Designing a minibinder against the bacterial arginine repressor

The target was a bacterial arginine repressor, with this sequence: MSKLSRHAAIRDAITSHPVQNQDELRRLLFKRGHRVTQATLSRDIHELGLVKTGEGYQFPSSEDDSNAAWLPSVERLIREFVYDVKIAQNTVVVKTSAGSAQPVAAALDAEGWPEVVGTVGGDDTIFVVTPSNKDAEKLQSRIKELIA

The starting design was a three-helix binder of 80 residues: SERERNRRLLAYARALLNIIISEAKKYGIKEAEEKARKALKEFEEYVREYGDDIEMAKEIIKEYGKKAEEIYEEIKEASQ

Structure prediction before any mutation:
Amino acid sequence: MSKLSRHAAIRDAITSHPVQNQDELRRLLFKRGHRVTQATLSRDIHELGLVKTGEGYQFPSSEDDSNAAWLPSVERLIREFVYDVKIAQNTVVVKTSAGSAQPVAAALDAEGWPEVVGTVGGDDTIFVVTPSNKDAEKLQSRIKELIA
Amino acid sequence: SERERNRRLLAYARALLNIIISEAKKYGIKEAEEKARKALKEFEEYVREYGDDIEMAKEIIKEYGKKAEEIYEEIKEASQ
């Protein structure tokens, strides 16, 4: 039984109705085919960051964008893998080391910079579409500063 | 949306695992390559089963982002 499969079962259990203690949670997991010890369940609760409230176990609120904090910044990837950047109208052409276009493009898409409408990444080249020629100039300058 | 943001972050994590495999191969670090390939395989299985679940997608991103960073640091140490 995989850890993430077990964690998914925990999520299902606690979102279906209030679950007030580990014994109750363990029994619900058993009904779903997950045989876990109390020790394993305690570790799972800790790893998932579950909090115990008057309404039972709950995930912490998603008040921040902590997902992005778990991955490297786009600036870090640009510094590491980008060696040149060019402009063609409202398209910024980003050159990376071989095989590195995909993670840089994915980082640009995920970062949410207003200059980035979208990207297409190949092996060593990314086309970044911007909203305007001025935005392409801003993005090019920003990337040049990072790789200088 | 939160679902769309998670989808983009999952794609980013996938891309990181792939480049880490390529970097490990480039420097001939077999242990890191094996770890990265195993991590990518597990990642894809979890995304297939749980990637549409908002909270589970966050868990996948967190776990495999940490693994990617750990393996990348191993490559850097071994390649110096």

Let us first look at the site. Binder helix 1 lay on a largely nonpolar patch that included target Leu71, Pro72, Leu77, Pro103, Ala106 and Ala107. Helix 2 met the target's N-terminal helix, while helix 3 ran past target Trp70 and formed salt bridges with target Lys3 and Arg76. Every structure and effect described here was predicted, and none was measured. Each mutant was made from, and compared with, the working design, meaning the best binder so far.

1. We begin with Glu59Arg/Lys62Ile in helix 3, where the glutamate had rested on target Leu48 and the lysine on target Trp70. The mutant ranked far lower. It could not be placed reliably on the target, and neither mutation could be blamed alone.

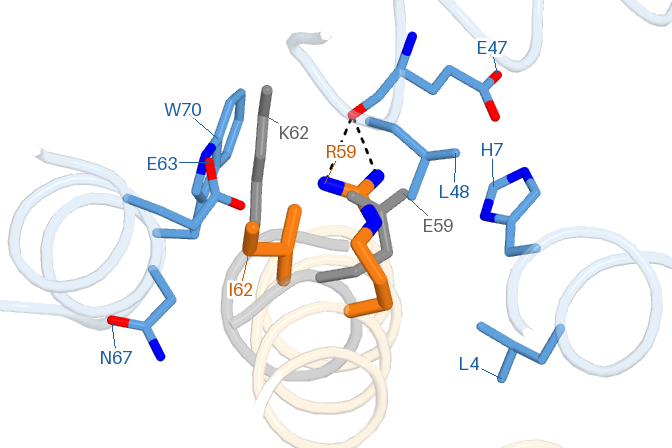
Glu59Arg/Lys62Ile near target Leu48 and Trp70, with old side chains in gray, new ones in orange and target residues in blue. The close-ups each come from a single predicted structure, whose polar contacts are dashed; a bond that most other predictions lack is treated as absent in the text.

2. Arg5Tyr/Glu69Arg changed a helix 1 arginine that grazed target Asn67 and Ala68, and a helix 3 glutamate salt-bridged to target Arg76. The pair was predicted to be strongly deleterious, and no dependable binding mode emerged. Repulsion between the new arginine and target Arg76 may have contributed.

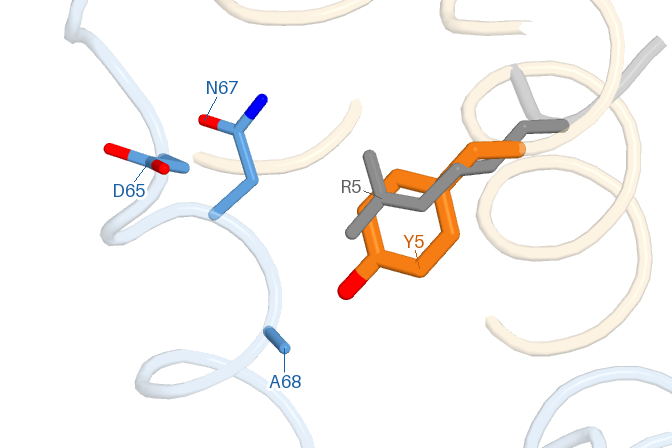
Arg5Tyr beside target Asp65, Asn67 and Ala68.

3. Ile61Val shortened a helix 3 side chain that lay against target Trp70 and Leu71. It scored below the working design. Valine kept only the Leu71 contact, suggesting that the missing methyl group had supplied useful packing.

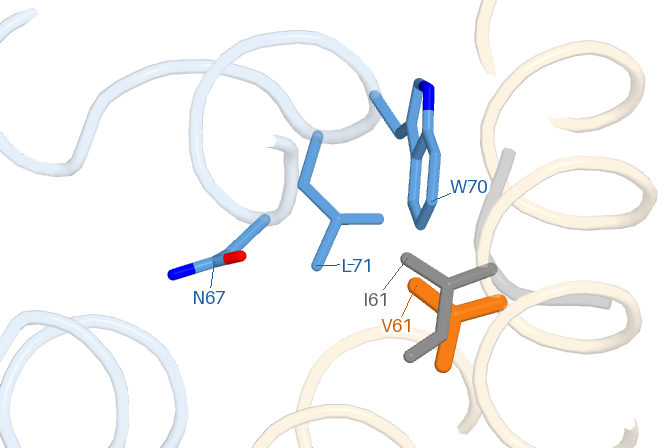
Ile61Val with target Asn67, Trp70 and Leu71.

4. What about a larger residue against target Trp70 and Leu71? Ile61Trp ranked far lower, with no convincing arrangement of the complex. The indole was probably too bulky for this space.

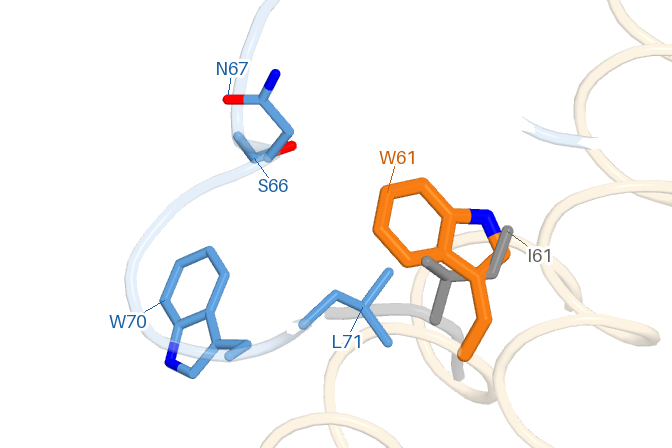
Ile61Trp with target Ser66, Asn67, Trp70 and Leu71.

5. Glu69Leu returned to the glutamate that paired with target Arg76. This mutation was expected to reduce affinity. Leucine touched target Pro72 instead, which apparently did not make up for removing a negative charge beside the arginine.

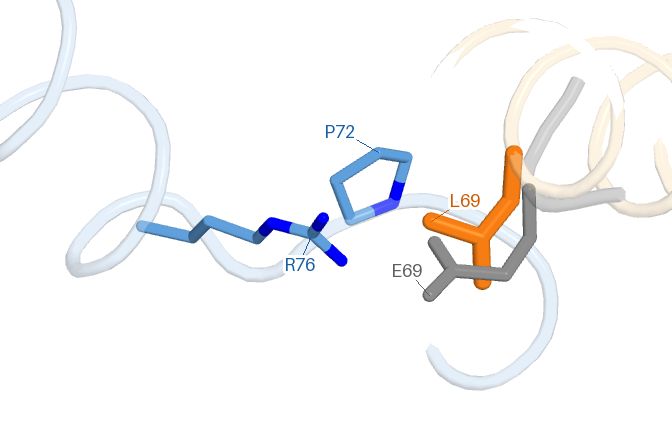
Glu69Leu near target Pro72 and Arg76.

6. Tyr12Leu/Ile19Phe altered helix 1. The tyrosine had contacted target Leu71, Leu77, Ala106 and Ala107 and hydrogen-bonded to the Pro72 backbone; the isoleucine had touched target Ser100 and Pro103. The mutant ranked far higher and became the working design. Leu12 sat among target Leu71, Pro103, Ala106 and Ala107, while Phe19 kept the isoleucine's partners and added target Phe81 and Gly99. A better nonpolar fit plausibly outweighed losing both the hydrogen bond and binder Glu73's salt bridge to target Arg76, although neither mutation was tested alone.

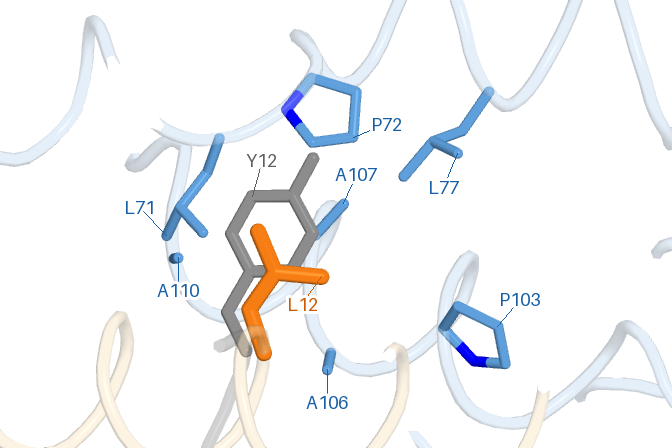
Tyr12Leu among target Leu71, Pro72, Leu77, Pro103, Ala106 and Ala107.

7. Glu69Asp shortened the acidic partner of target Arg76. It was predicted to be neutral. Aspartate scarcely reached the arginine, so a nearby negative charge may have sufficed without a close salt bridge.

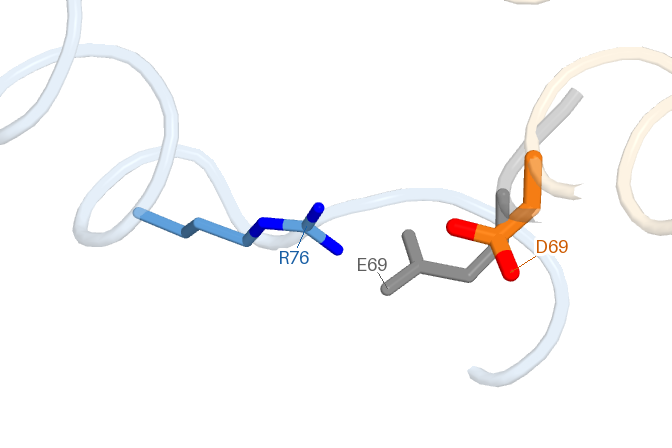
Glu69Asp beside target Arg76.

8. Ile61Leu reshaped the side chain that now met target Asn67 and Leu71. The mutant scored about level with the working design. Leucine only brushed those residues and target Trp70, but perhaps preserved enough nonpolar bulk.

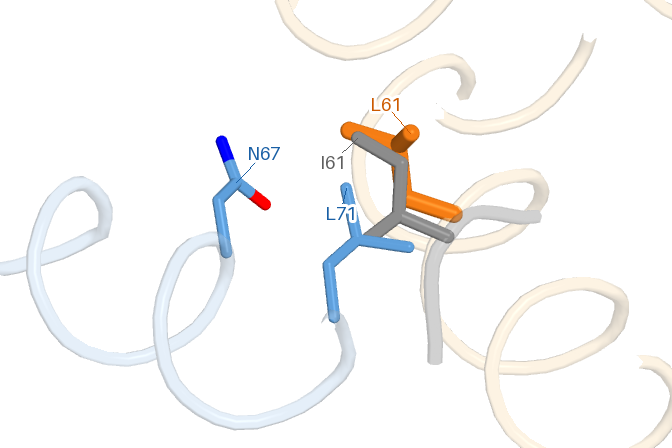
Ile61Leu with target Asn67 and Leu71.

9. Tyr72Met replaced a helix 3 tyrosine hydrogen-bonded to target Glu80. The ranking hardly moved. Methionine made no lasting target contact, which suggested that this hydrogen bond was dispensable.

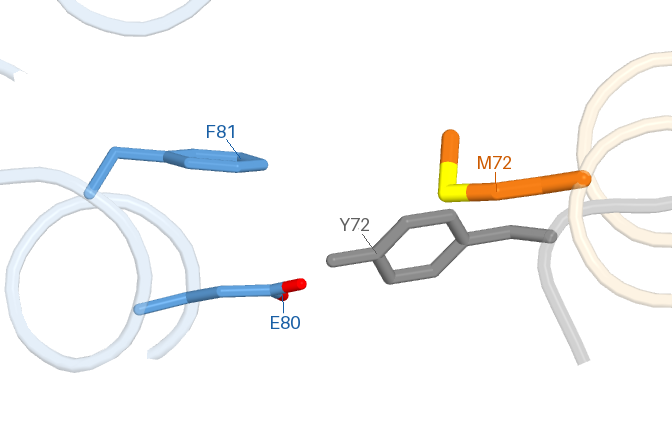
Tyr72Met near target Glu80 and Phe81.

10. Ala13Phe enlarged a helix 1 residue that had only just reached target Leu71. It scored far below the working design, and its placement was uncertain. There was probably no room for a ring here.

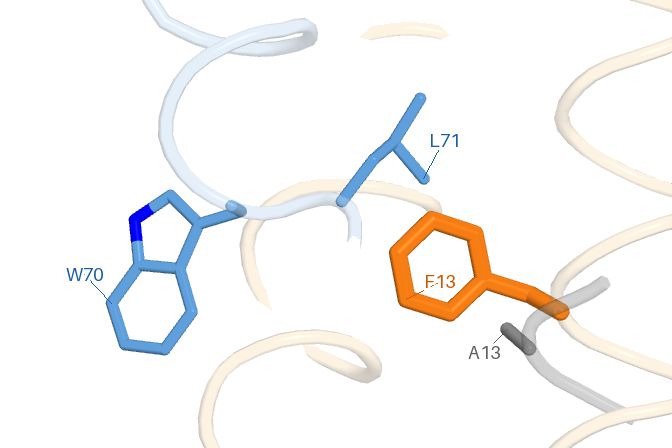
Ala13Phe near target Trp70 and Leu71.

11. Leu12Asp changed the residue seated among target Leu71, Pro103, Ala106 and Ala107. It was expected to reduce affinity sharply. No reliable complex was obtained, consistent with the cost of burying a charge in nonpolar surroundings.

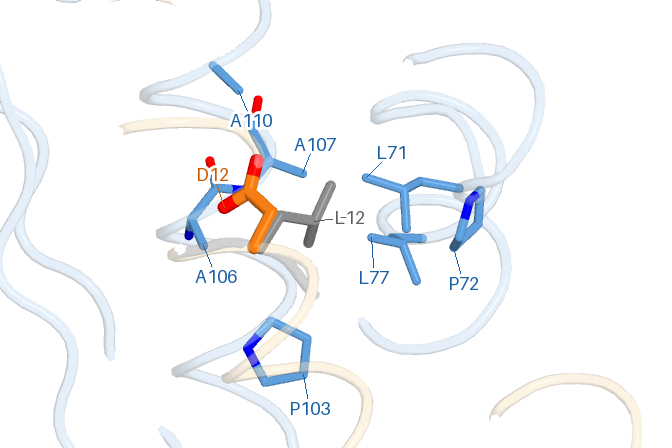
Leu12Asp laid onto the working design's pose, with target Leu71, Pro103, Ala106 and Ala107.

12. Leu16Trp enlarged a helix 1 residue that touched target Pro72 and Pro103. It was predicted to be beneficial and was carried forward. Tryptophan kept target Pro72 and traded Pro103 for Leu77 and Phe81, so its broad ring probably covered the patch more fully. Binder Arg5 and Ala13 also gained contacts with target Asp65 and Leu71, respectively.

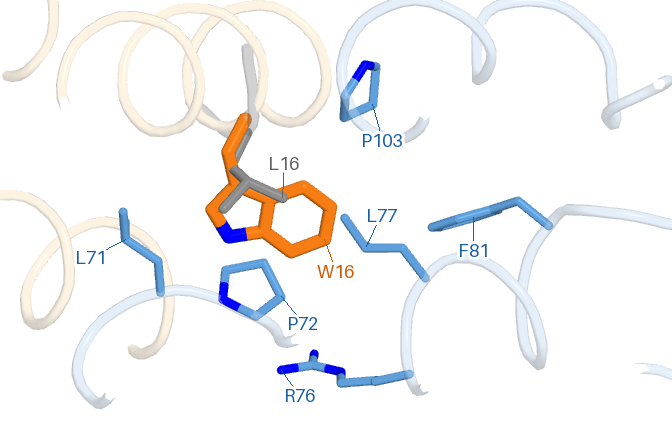
Leu16Trp among target Pro72, Leu77, Phe81 and Pro103.

13. Glu2Lys reversed a charge at the start of helix 1, where there had been no persistent target contact. The predicted effect was neutral. Lysine formed a salt bridge with target Glu63 and a hydrogen bond to the target Ser62 backbone, but competition from water may have limited their worth.

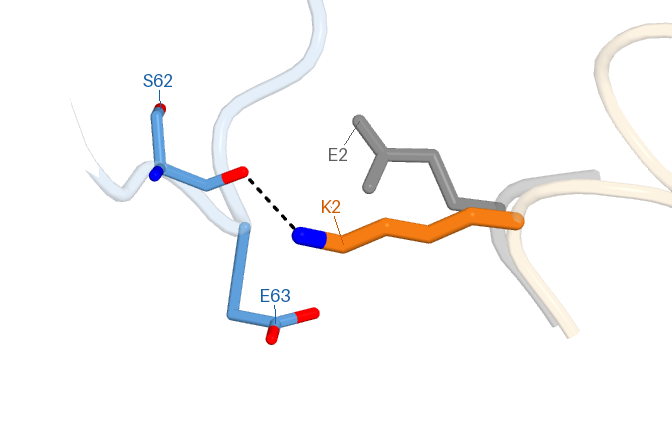
Glu2Lys near target Ser62 and Glu63.

14. Arg8Leu replaced the helix 1 arginine lying against target Ala110. This mutant ranked far lower and lacked a trustworthy pose. That contact alone did not explain so large an effect, though attraction to nearby target Asp109 may have mattered.

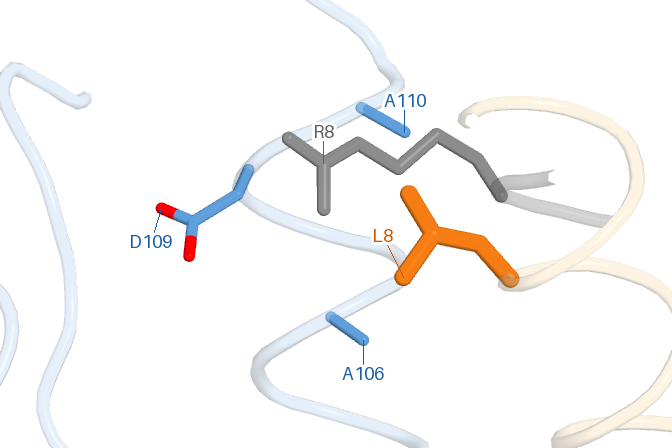
Arg8Leu with target Ala106, Asp109 and Ala110.

15. Glu59Met revisited the glutamate on target Leu48. It scored below the working design. Methionine still touched Leu48, while contacts shifted elsewhere, with binder Asn6 losing its hydrogen bond to target Asn67. An acidic side chain may have been preferable, but the local contacts did not show why.

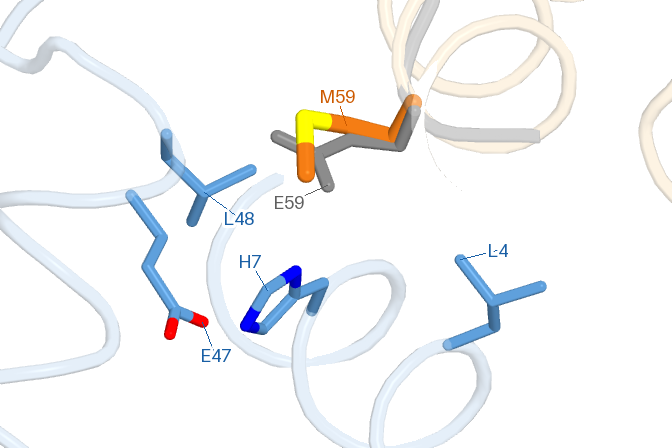
Glu59Met near target Leu4, His7, Glu47 and Leu48.

16. Leu12Ala/Ile61Gln changed both the leucine on target Leu71, Pro103, Ala106 and Ala107 and the isoleucine on target Asn67 and Leu71. Together they were predicted to be strongly deleterious. Alanine retained only target Ala106, and glutamine only target Leu71. Lost nonpolar packing was the likely cause, with each mutation's share unknown.

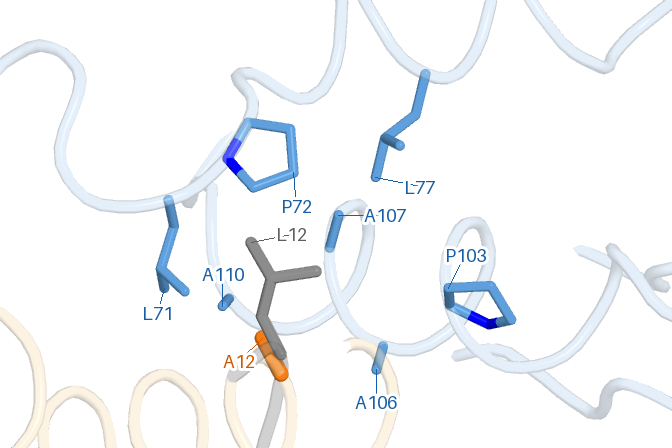
Leu12Ala among target Leu71, Pro103, Ala106 and Ala107.

17. Glu55Gln/Lys62Glu altered helix 3 residues resting on target Phe59 and Trp70, respectively. The mutant ranked about equal to the working design. Both contacts survived, perhaps because they relied on the side chains' methylene groups more than their charges.

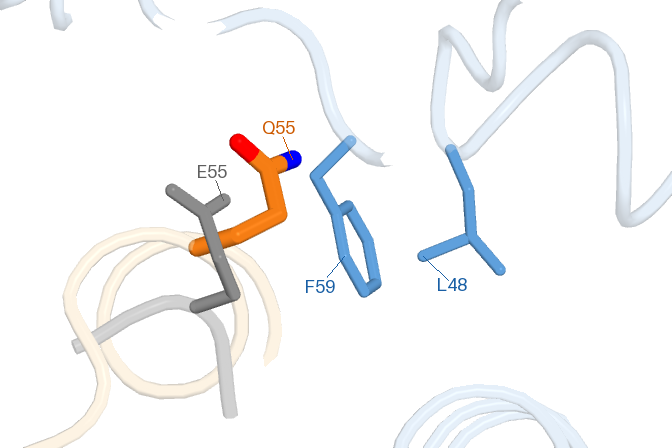
Glu55Gln near target Leu48 and Phe59.

18. Ala11Glu replaced a helix 1 alanine in glancing contact with target Ala106. Affinity was expected to stay about the same. Glutamate also only skimmed Ala106, presumably leaving its charge in water.

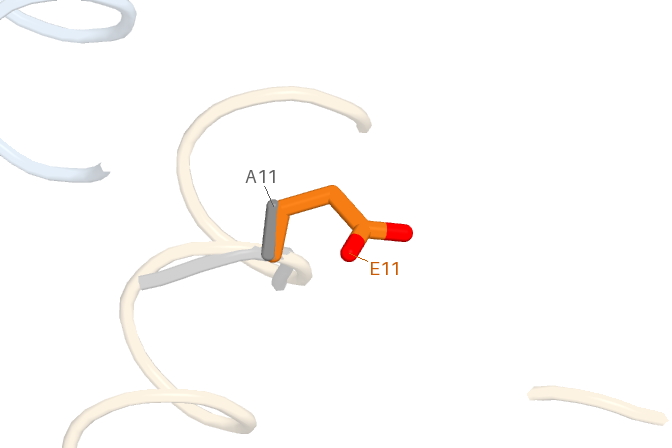
Ala11Glu, with no target residue close enough to be drawn.

The best design thus carried Tyr12Leu/Leu16Trp/Ile19Phe and ranked far higher than the start: SERERNRRLLALARAWLNFIISEAKKYGIKEAEEKARKALKEFEEYVREYGDDIEMAKEIIKEYGKKAEEIYEEIKEASQ

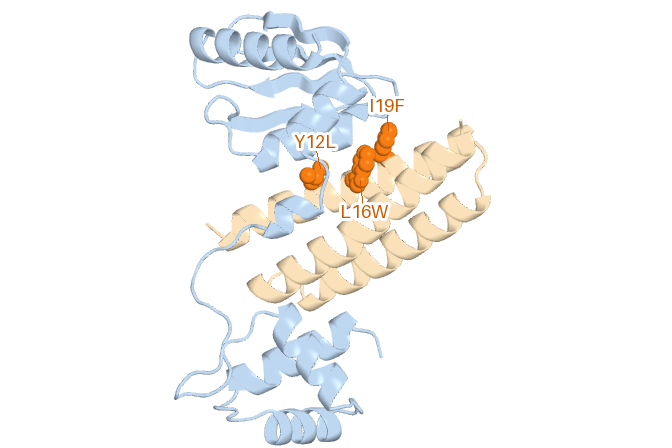
The final complex, with the target in pale blue, the binder in pale orange and the side chains that differ from the start as orange spheres.

So what did this target want from a binder? The predictions favored a nonpolar face on helix 1: leucine at position 12 against target Leu71, Pro103, Ala106 and Ala107, with tryptophan at 16 and phenylalanine at 19 reaching target Phe81. Around that core, they favored keeping the binder's small Ala13, its Arg8, an isoleucine-sized aliphatic residue at 61, glutamate at 59 and an acidic residue at 69 facing target Arg76.

Binder positions 2, 11 and 72 tolerated the mutations tried, as did 55 and 62 when changed together to glutamine and glutamate. The predictions argued against burying a charge at 12, placing large rings at 13 or 61, shrinking 61, or exchanging the charged residues at 8, 59 and 69 for nonpolar ones.